The target is a MADS-box domain-containing protein from Euphyllophyta, possibly just one domain of it.

Target sequence: MRGHSGTYASGTMVRRKIKIKRIENATTRQVTFSKRRGGLIKKAHDLSVLCDADVAVIIFSSKGKLFHFANPRI

Starting antibody Fv, numbered sequentially along each chain: VH: QVQLVQSGAEVKKPGSSVKVSCKASGGSFSINVIGWVRQAPGQGLEWVGSVIPLIGLTNYARKFQGRVTITADKSSNIAYMELTSLRFEDTAVYYCARAIQYIRGGVREVSFHGLDVWGQGTTVTVSS VL: QSALTQPPSASGSPGQSVTISCTGTYNENDEYGYFSWYQQHAGKVPKLMIFEDSKRPSGVPDRFSGSKSGNTASLTVSGLQAEDEADYYCSSYVTGTITVVFGGGTKLTVL

Modelled complex:
Amino acid sequence: MRGHSGTYASGTMVRRKIKIKRIENATTRQVTFSKRRGGLIKKAHDLSVLCDADVAVIIFSSKGKLFHFANPRI
Amino acid sequence: QVQLVQSGAEVKKPGSSVKVSCKASGGSFSINVIGWVRQAPGQGLEWVGSVIPLIGLTNYARKFQGRVTITADKSSNIAYMELTSLRFEDTAVYYCARAIQYIRGGVREVSFHGLDVWGQGTTVTVSS
Amino acid sequence: QSALTQPPSASGSPGQSVTISCTGTYNENDEYGYFSWYQQHAGKVPKLMIFEDSKRPSGVPDRFSGSKSGNTASLTVSGLQAEDEADYYCSSYVTGTITVVFGGGTKLTVL
Repeated sequence: MRGHSGTYASGTMVRRKIKIKRIENATTRQVTFSKRRGGLIKKAHDLSVLCDADVAVIIFSSKGKLFHFANPRI
Repeated sequence: QVQLVQSGAEVKKPGSSVKVSCKASGGSFSINVIGWVRQAPGQGLEWVGSVIPLIGLTNYARKFQGRVTITADKSSNIAYMELTSLRFEDTAVYYCARAIQYIRGGVREVSFHGLDVWGQGTTVTVSS
Repeated sequence: QSALTQPPSASGSPGQSVTISCTGTYNENDEYGYFSWYQQHAGKVPKLMIFEDSKRPSGVPDRFSGSKSGNTASLTVSGLQAEDEADYYCSSYVTGTITVVFGGGTKLTVL
């Protein structure tokens, strides 16, 4: 789940949740994977910088590809 | 410059085990994929399995499941392939190989099946 | 059992183009991920020629090109030269079993 946009309903910020289910169209699924992977890694990098955290992310795609991010200290 | 250097040739009896080593120098070992591929005399290439040394994650070809163990020692940059219950048909040259990798946008991308650096091969002969 | 089928041989004259096919036996595209191609000269270790369907590693000439349609990958060698005579293997990632398979190989002869 990425982002926190949603319908505001009360004194607590309530985001409209996108129903999470498998994307059946292969092209749309691949585009979504690439976009969401980028966002996840950006948040991991931001966490490592803003909070001086040691962060590593490893993502395995369904097409047989590994994506790896880690801050240099790891 | 990445190199993979494998242990020497082995002659084994049926029913025994063999453990082949693969030492990596240069490049990133821990975050890459090390694959093992064999080639019987006069035959094609056959994938045995692979390991991601950083996390010890392994995948094996179904025909070797239960007989093969692939490991990696990150501190020494050595991967190992152990094959047990050897049969005559296990006679082959066993290669280790490293998956191609590149950095794009600060992210390392590695392909399991794009093996761009190969060891010299280790001949394993199973004979009585 | 998933398998990659290649013709056992292919041939061409110098300067011509030759295409080697590699077809997966499953009917679902999600069963096979990216394809790779390897060249192997007699007595030598394999050399990666194509990865991720159509990408060339550094040092591989652009007369080697790869493509994929459905479960069929193709390697095209244009401007055929004598040194292209070798065995060629395709390989793919099998999504359902998280494994790698190789095709049986194609012996390319330069006439």

All structures and binding outcomes here are computational predictions, not measurements.

## Candidate 1

Heavy-chain I55V with heavy-chain E109K is predicted to bind more weakly than the starting design. I55 only grazes target I58 and F60, but E109 lies against target K65 and F67 and forms a salt bridge with K65. The variant cannot be placed reliably, so the explanation is an inference: putting one lysine beside another probably turns attraction into repulsion.

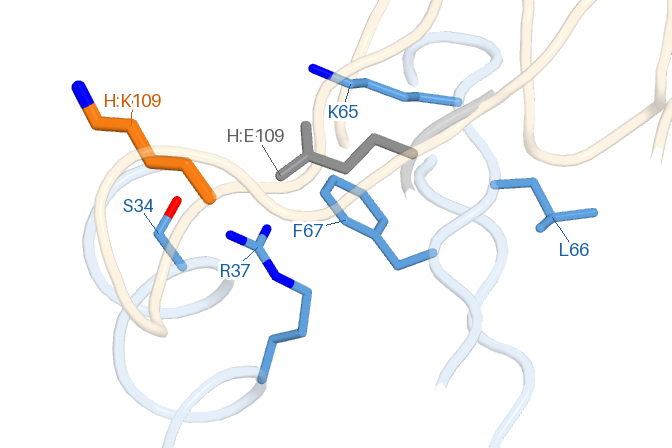
Heavy-chain E109K is overlaid on the earlier pose near target K65, L66 and F67, with the old side chain gray, the new one orange and target residues blue. Only one of the repeated predictions is pictured each time, with dashes for its possible hydrogen bonds; the text follows the consensus of the predictions, so the two can differ.

## Candidate 2

Heavy-chain L54Y and V107I leave predicted binding about the same, so neither is kept. Isoleucine at 107 rests on target I41 and F67 just as valine does, suggesting room for an extra carbon. At 54, tyrosine gives up leucine's contact with target I58 and finds no steady replacement, at no evident net cost.

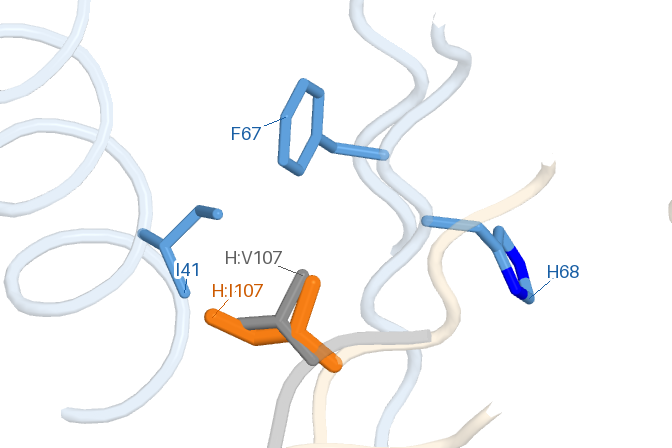
Heavy-chain V107I is shown with target I41, F67 and H68.

## Candidate 3

Pairing heavy-chain Y102K with light-chain Y93F is predicted to bind about as tightly as the running best, which stays in place. Phenylalanine at 93 still covers target S62, K63 and G64, so the ring seems to matter more than the hydroxyl. Lysine at 102 loses the hydrogen bond to target K65, which appears dispensable in this pairing.

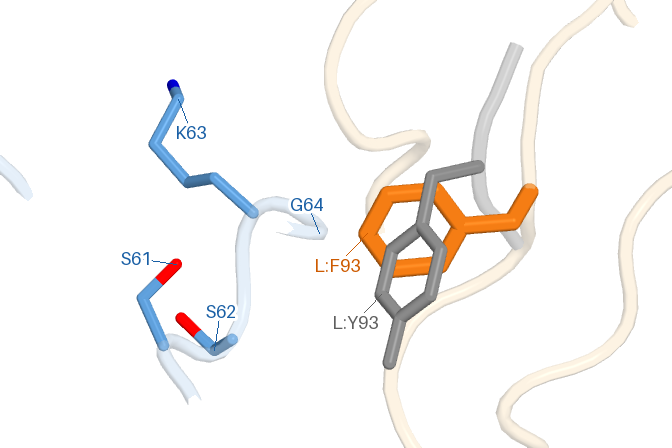
Light-chain Y93F is shown beside target S61 through G64.

## Candidate 4

Heavy-chain F112Y and light-chain Y34K are predicted to destabilize the complex. F112 sits on target F60 and L66 and shares a backbone hydrogen bond with target G64, while Y34 leans on target K63 and bonds to its backbone. No dependable structure emerges, but a hydroxyl may suit the hydrophobic patch poorly, and a new lysine may repel target K63.

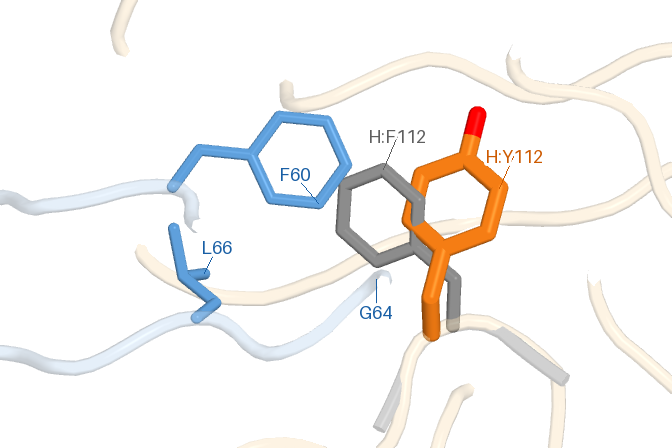
Heavy-chain F112Y is shown with target F60, G64 and L66.

## Candidate 5

With heavy-chain E109L and light-chain E52D, the antibody is predicted to bind more weakly. Both original glutamates form salt bridges with target K65. Leucine cannot make one, and aspartate keeps the charge but has a shorter reach. Poorer pairing with that lysine is a plausible cause, though the new contacts are uncertain.

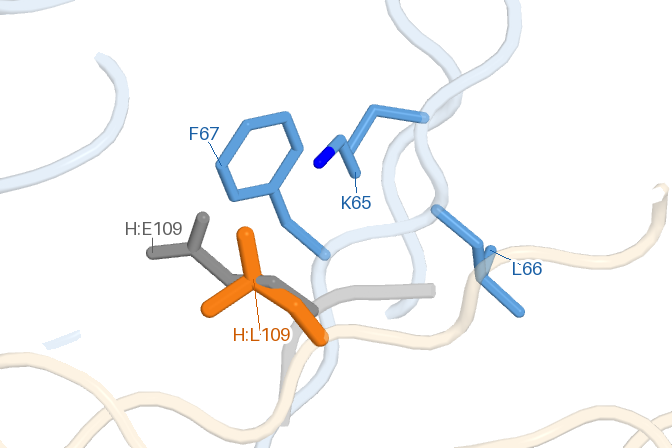
Heavy-chain E109L is shown with target K65, L66 and F67.

## Candidate 6

Heavy-chain Y102R plus light-chain E52R is predicted to destabilize the complex. In the running best, both positions engage target K65, the tyrosine by a hydrogen bond and the glutamate by a salt bridge. The variant's placement is unresolved, but two arginines would be expected to repel the lysine.

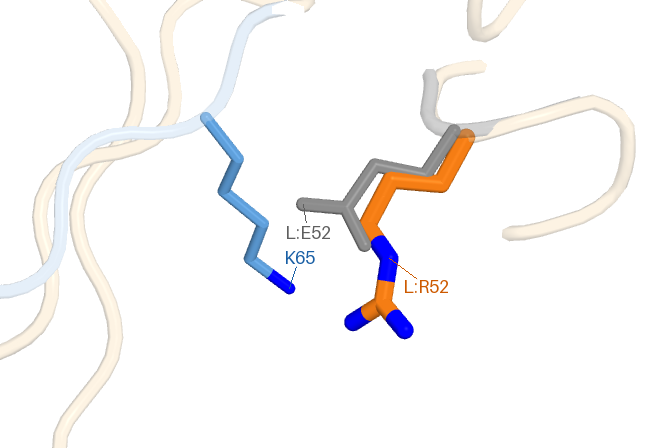
Light-chain E52R is overlaid on the earlier pose beside target K65.

## Candidate 7

Heavy-chain S111N with light-chain E52S is predicted to bind more weakly. S111 only brushes target G64, whereas E52 pairs with target K65. Removing that negative charge is the more obvious suspect, although without a reliable model or separate mutations, the larger asparagine cannot be excluded.

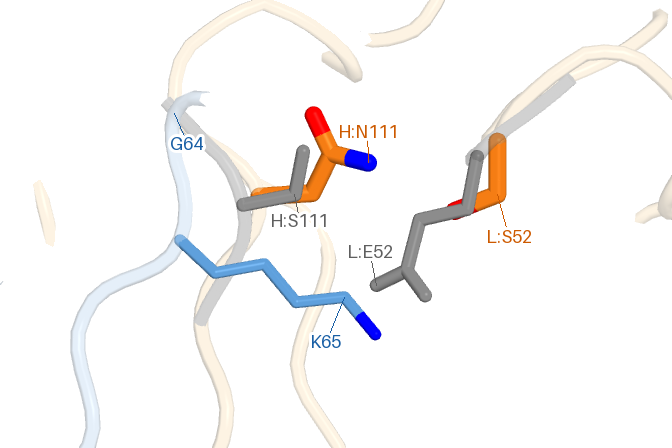
Light-chain E52S and heavy-chain S111N are shown with target G64 and K65.

## Candidate 8

Together, heavy-chain L57R and E109L are predicted to destabilize the complex. L57 rests on target F60, a nonpolar contact that a charged arginine may fit less well. Leucine at 109 could in principle still touch target F67, but it cannot replace the salt bridge to target K65. The prediction is too uncertain to show where either settles.

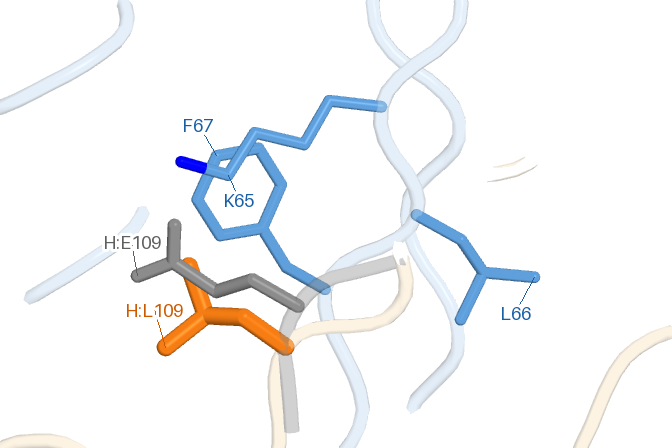
Heavy-chain E109L appears beside target K65, L66 and F67.

## Candidate 9

The candidate carrying heavy-chain V107Y and V110W is predicted to bind more weakly. V107 contacts target I41 and F67, and V110 meets target L66 through both its side chain and a backbone hydrogen bond. There is no trustworthy new geometry, but two large aromatic groups may keep CDR-H3 from lying close along the target strand.

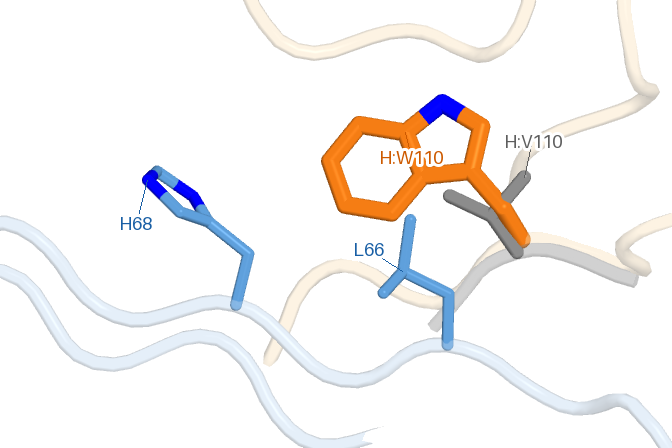
Heavy-chain V110W is shown with target L66 and H68.

## Candidate 10

Heavy-chain F112R and light-chain G33A are predicted to destabilize the complex. Arginine replaces a ring that lies on target F60 and L66, where a charge would probably be costly to bury. G33 hardly reaches target K63, though its flexibility may matter to CDR-L1. Neither idea can be checked, because the variant has no clear binding mode.

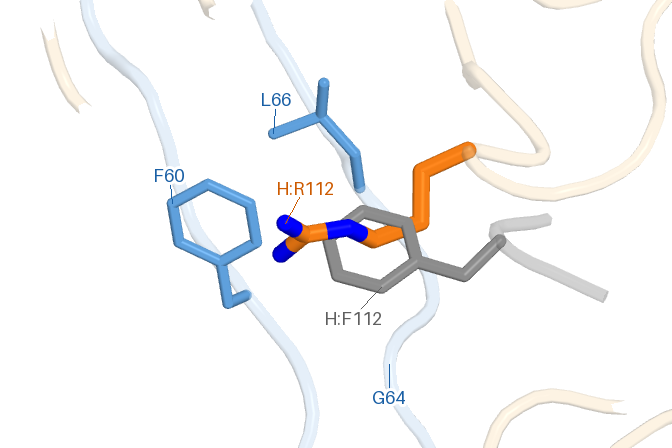
Heavy-chain F112R is shown with target F60, G64 and L66.

## Candidate 11

Combining heavy-chain E109L with light-chain Y34Q is predicted to destabilize the complex, leaving the starting design as the running best. The mutations remove a charged partner of target K65 and a ring that rests on target K63, and the resulting arrangement is uncertain. Every candidate replacing heavy-chain E109 so far fares worse, which points to the glutamate without isolating it.

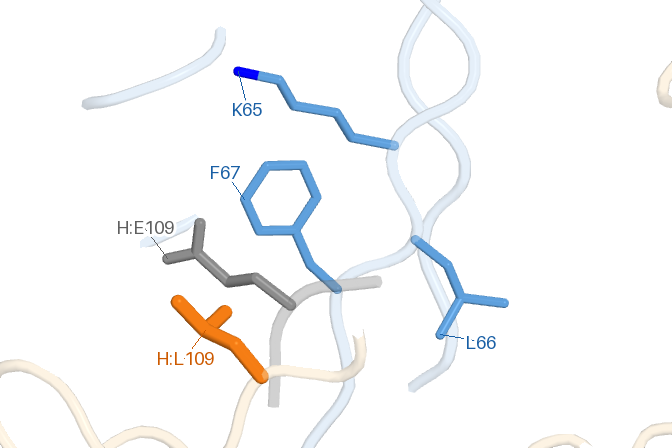
Heavy-chain E109L is drawn with target K65, L66 and F67.

## Candidate 12

Heavy-chain F112L with light-chain D30G is predicted to bind more tightly and becomes the running best. Leucine keeps the contacts with target F60 and L66 and the backbone bond to target G64, and now also nestles against that glycine. A smaller hydrophobic side chain may fit more snugly here. Light-chain position 30 has no steady target contact before or after, but could contribute through loop shape.

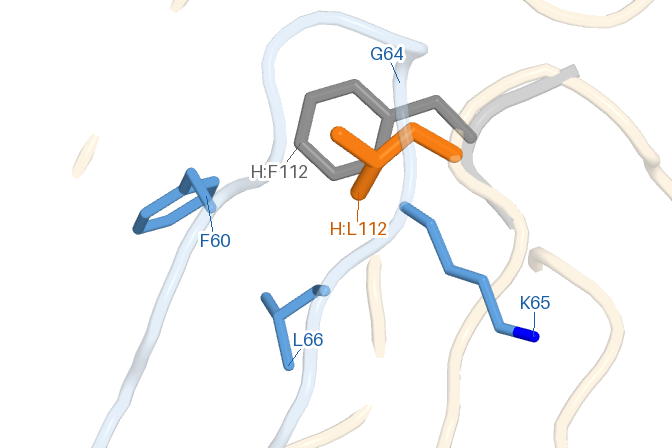
Heavy-chain F112L is shown with target F60, G64, K65 and L66.

## Candidate 13

With light-chain G33I and E52L, the antibody is predicted to bind far more weakly than the new running best. Leucine cannot maintain E52's salt bridge to target K65, and isoleucine adds a branched side chain where glycine skims target K63. Lost charge pairing and crowding could both contribute, though no reliable structure is available.

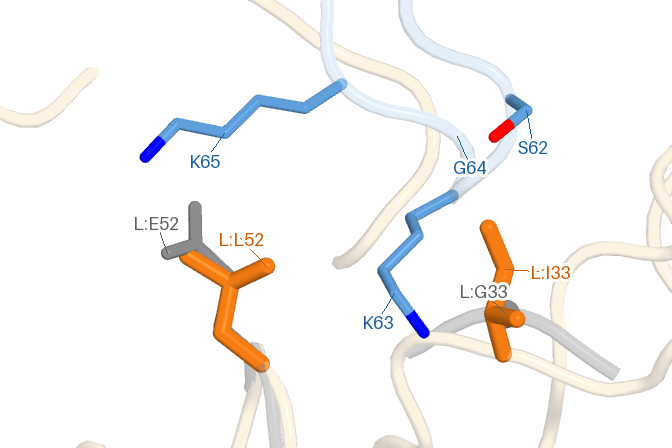
Light-chain G33I and E52L are overlaid on the earlier pose near target S62 through K65.

## Candidate 14

Heavy-chain R108T alone is predicted to stabilize the complex and is carried forward. Threonine keeps the backbone hydrogen bond to target H68 but loses arginine's packing against it, so the contacts do not explain the gain. Possibly a beta-branched residue favors the extended backbone needed for strand pairing, or shedding a positive charge helps against this basic target.

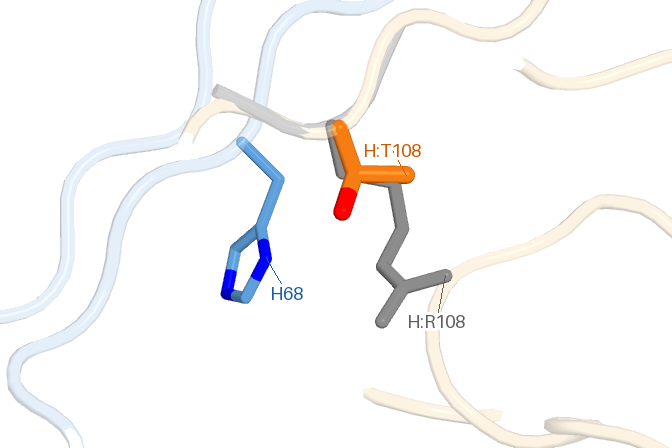
Heavy-chain R108T is shown beside target H68.

## Candidate 15

Adding heavy-chain V110I and H113D gives a candidate predicted to bind far more tightly, and both mutations are kept. Isoleucine preserves the backbone bond and side-chain contact with target L66, perhaps filling the space better than valine. H113 grazes target G64, while D113 has no steady contact, though its charge could complement the target's lysines from a distance. The large gain cannot be assigned to either mutation alone.

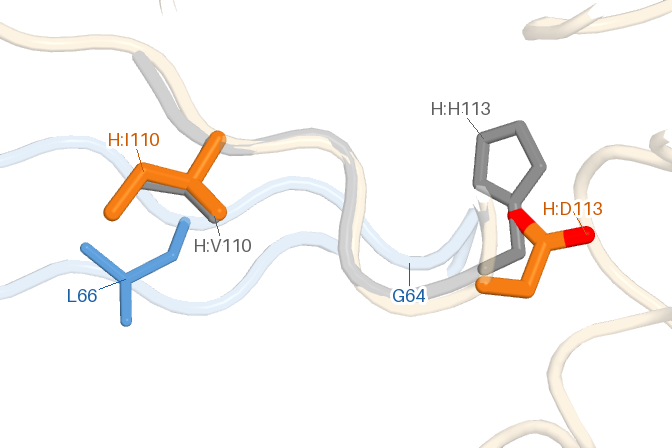
Heavy-chain V110I and H113D are shown with target G64 and L66.

## Candidate 16

Heavy-chain V33S and I34D are predicted to stabilize the complex, and both join the running best. V33 only skims target L66, I34 has no steady contact, and neither replacement makes one. The changes appear nearby: heavy-chain I31 gains contacts with target I58 and L66, while heavy-chain L54 eases away from target H68. This suggests an indirect benefit from repositioning CDR-H1.

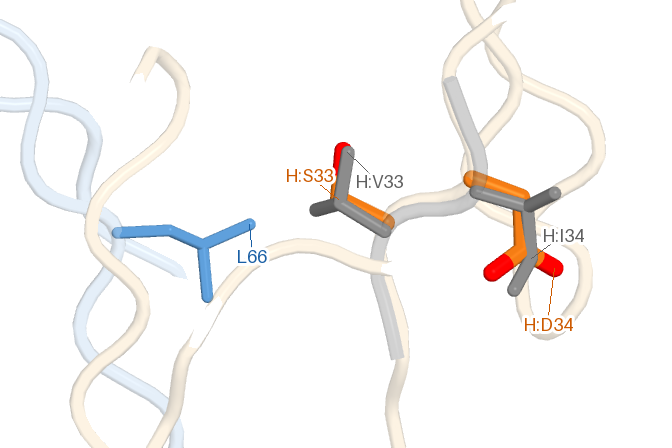
Heavy-chain V33S and I34D are shown with target L66.

## Candidate 17

Heavy-chain G106E with heavy-chain L112T is predicted to bind far more weakly. Threonine keeps the backbone bond to target G64 and adds another hydrogen bond there, but loses leucine's contact with target F60. Heavy-chain I31 also loses target I58 and L66.

There are other gains: E106 rests on target F69, which glycine only grazes, heavy-chain L54 returns to target H68, and light-chain E31 forms a salt bridge with target R29. The lost hydrophobic packing seems to outweigh them all.

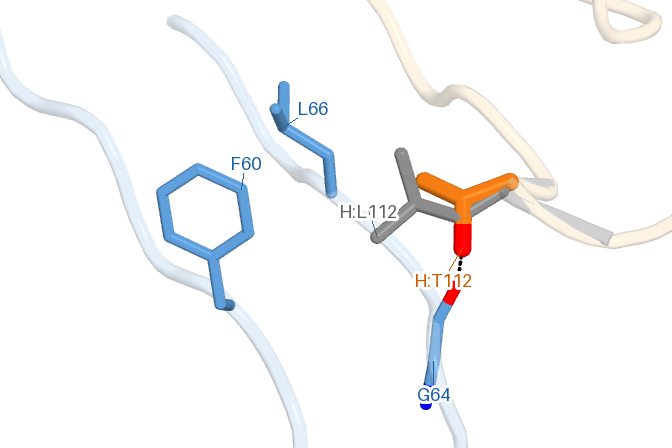
Heavy-chain L112T is shown with target F60, G64 and L66.

## Candidate 18

On its own, heavy-chain L54S is predicted to destabilize the complex and is not kept. Leucine makes only glancing contact with target H68 at this stage, and serine has no steady contact, but heavy-chain I31 also loses target I58. Bulk at position 54 may support neighboring contacts, which would fit tyrosine being tolerated in candidate 2.

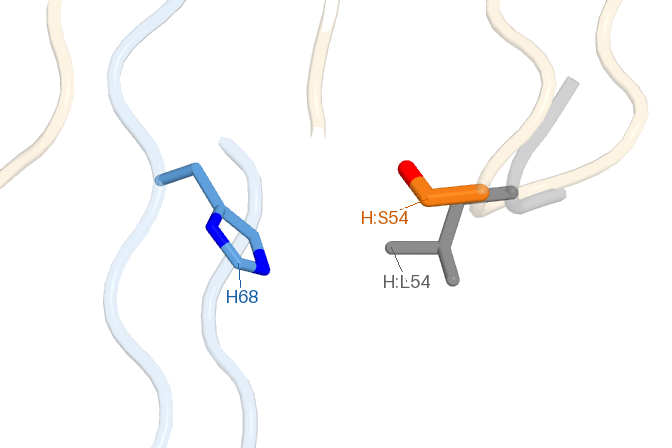
Heavy-chain L54S is shown beside target H68.

## The final design and what the target wants

The overall best is candidate 16, predicted to bind far more tightly than the start. It carries heavy-chain V33S, I34D, R108T, V110I, F112L and H113D, plus light-chain D30G.

Final sequence: VH: QVQLVQSGAEVKKPGSSVKVSCKASGGSFSINSDGWVRQAPGQGLEWVGSVIPLIGLTNYARKFQGRVTITADKSSNIAYMELTSLRFEDTAVYYCARAIQYIRGGVTEISLDGLDVWGQGTTVTVSS VL: QSALTQPPSASGSPGQSVTISCTGTYNENGEYGYFSWYQQHAGKVPKLMIFEDSKRPSGVPDRFSGSKSGNTASLTVSGLQAEDEADYYCSSYVTGTITVVFGGGTKLTVL

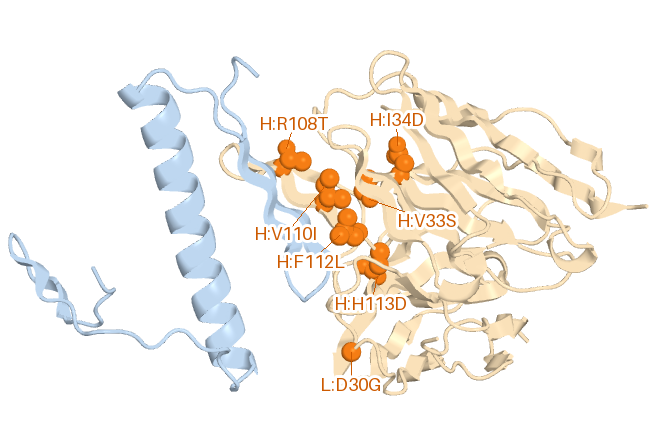
The final complex shows the target in pale blue and the binder in pale orange, with side chains that differ from the start as orange spheres.

The predictions favor a CDR-H3 that runs along the target strand, with heavy-chain positions 108, 110 and 112 making backbone hydrogen bonds to target H68, L66 and G64. Threonine is preferred to arginine at 108, and the best designs have medium-sized hydrophobic residues at the other two, isoleucine at 110 and leucine at 112. Valine or isoleucine at heavy-chain 107 covers target I41 and F67. Heavy-chain I31, I52, I55 and L57 and light-chain I98 supply nonpolar cover for the patch formed by target I58, F60 and L66.

Around target K65, the predictions favor keeping both glutamates, heavy-chain E109 and light-chain E52. Aromatic rings at light-chain 34 and 93 suit the turn around target K63, with phenylalanine tolerated at 93.

They argue against removing or reversing those negative charges, putting polar or charged groups at heavy-chain 112, placing large aromatics at both heavy-chain 107 and 110, and shrinking heavy-chain 54 to serine. Most of these preferences come from paired mutations, so only those at heavy-chain 54 and 108 rest on an isolated change.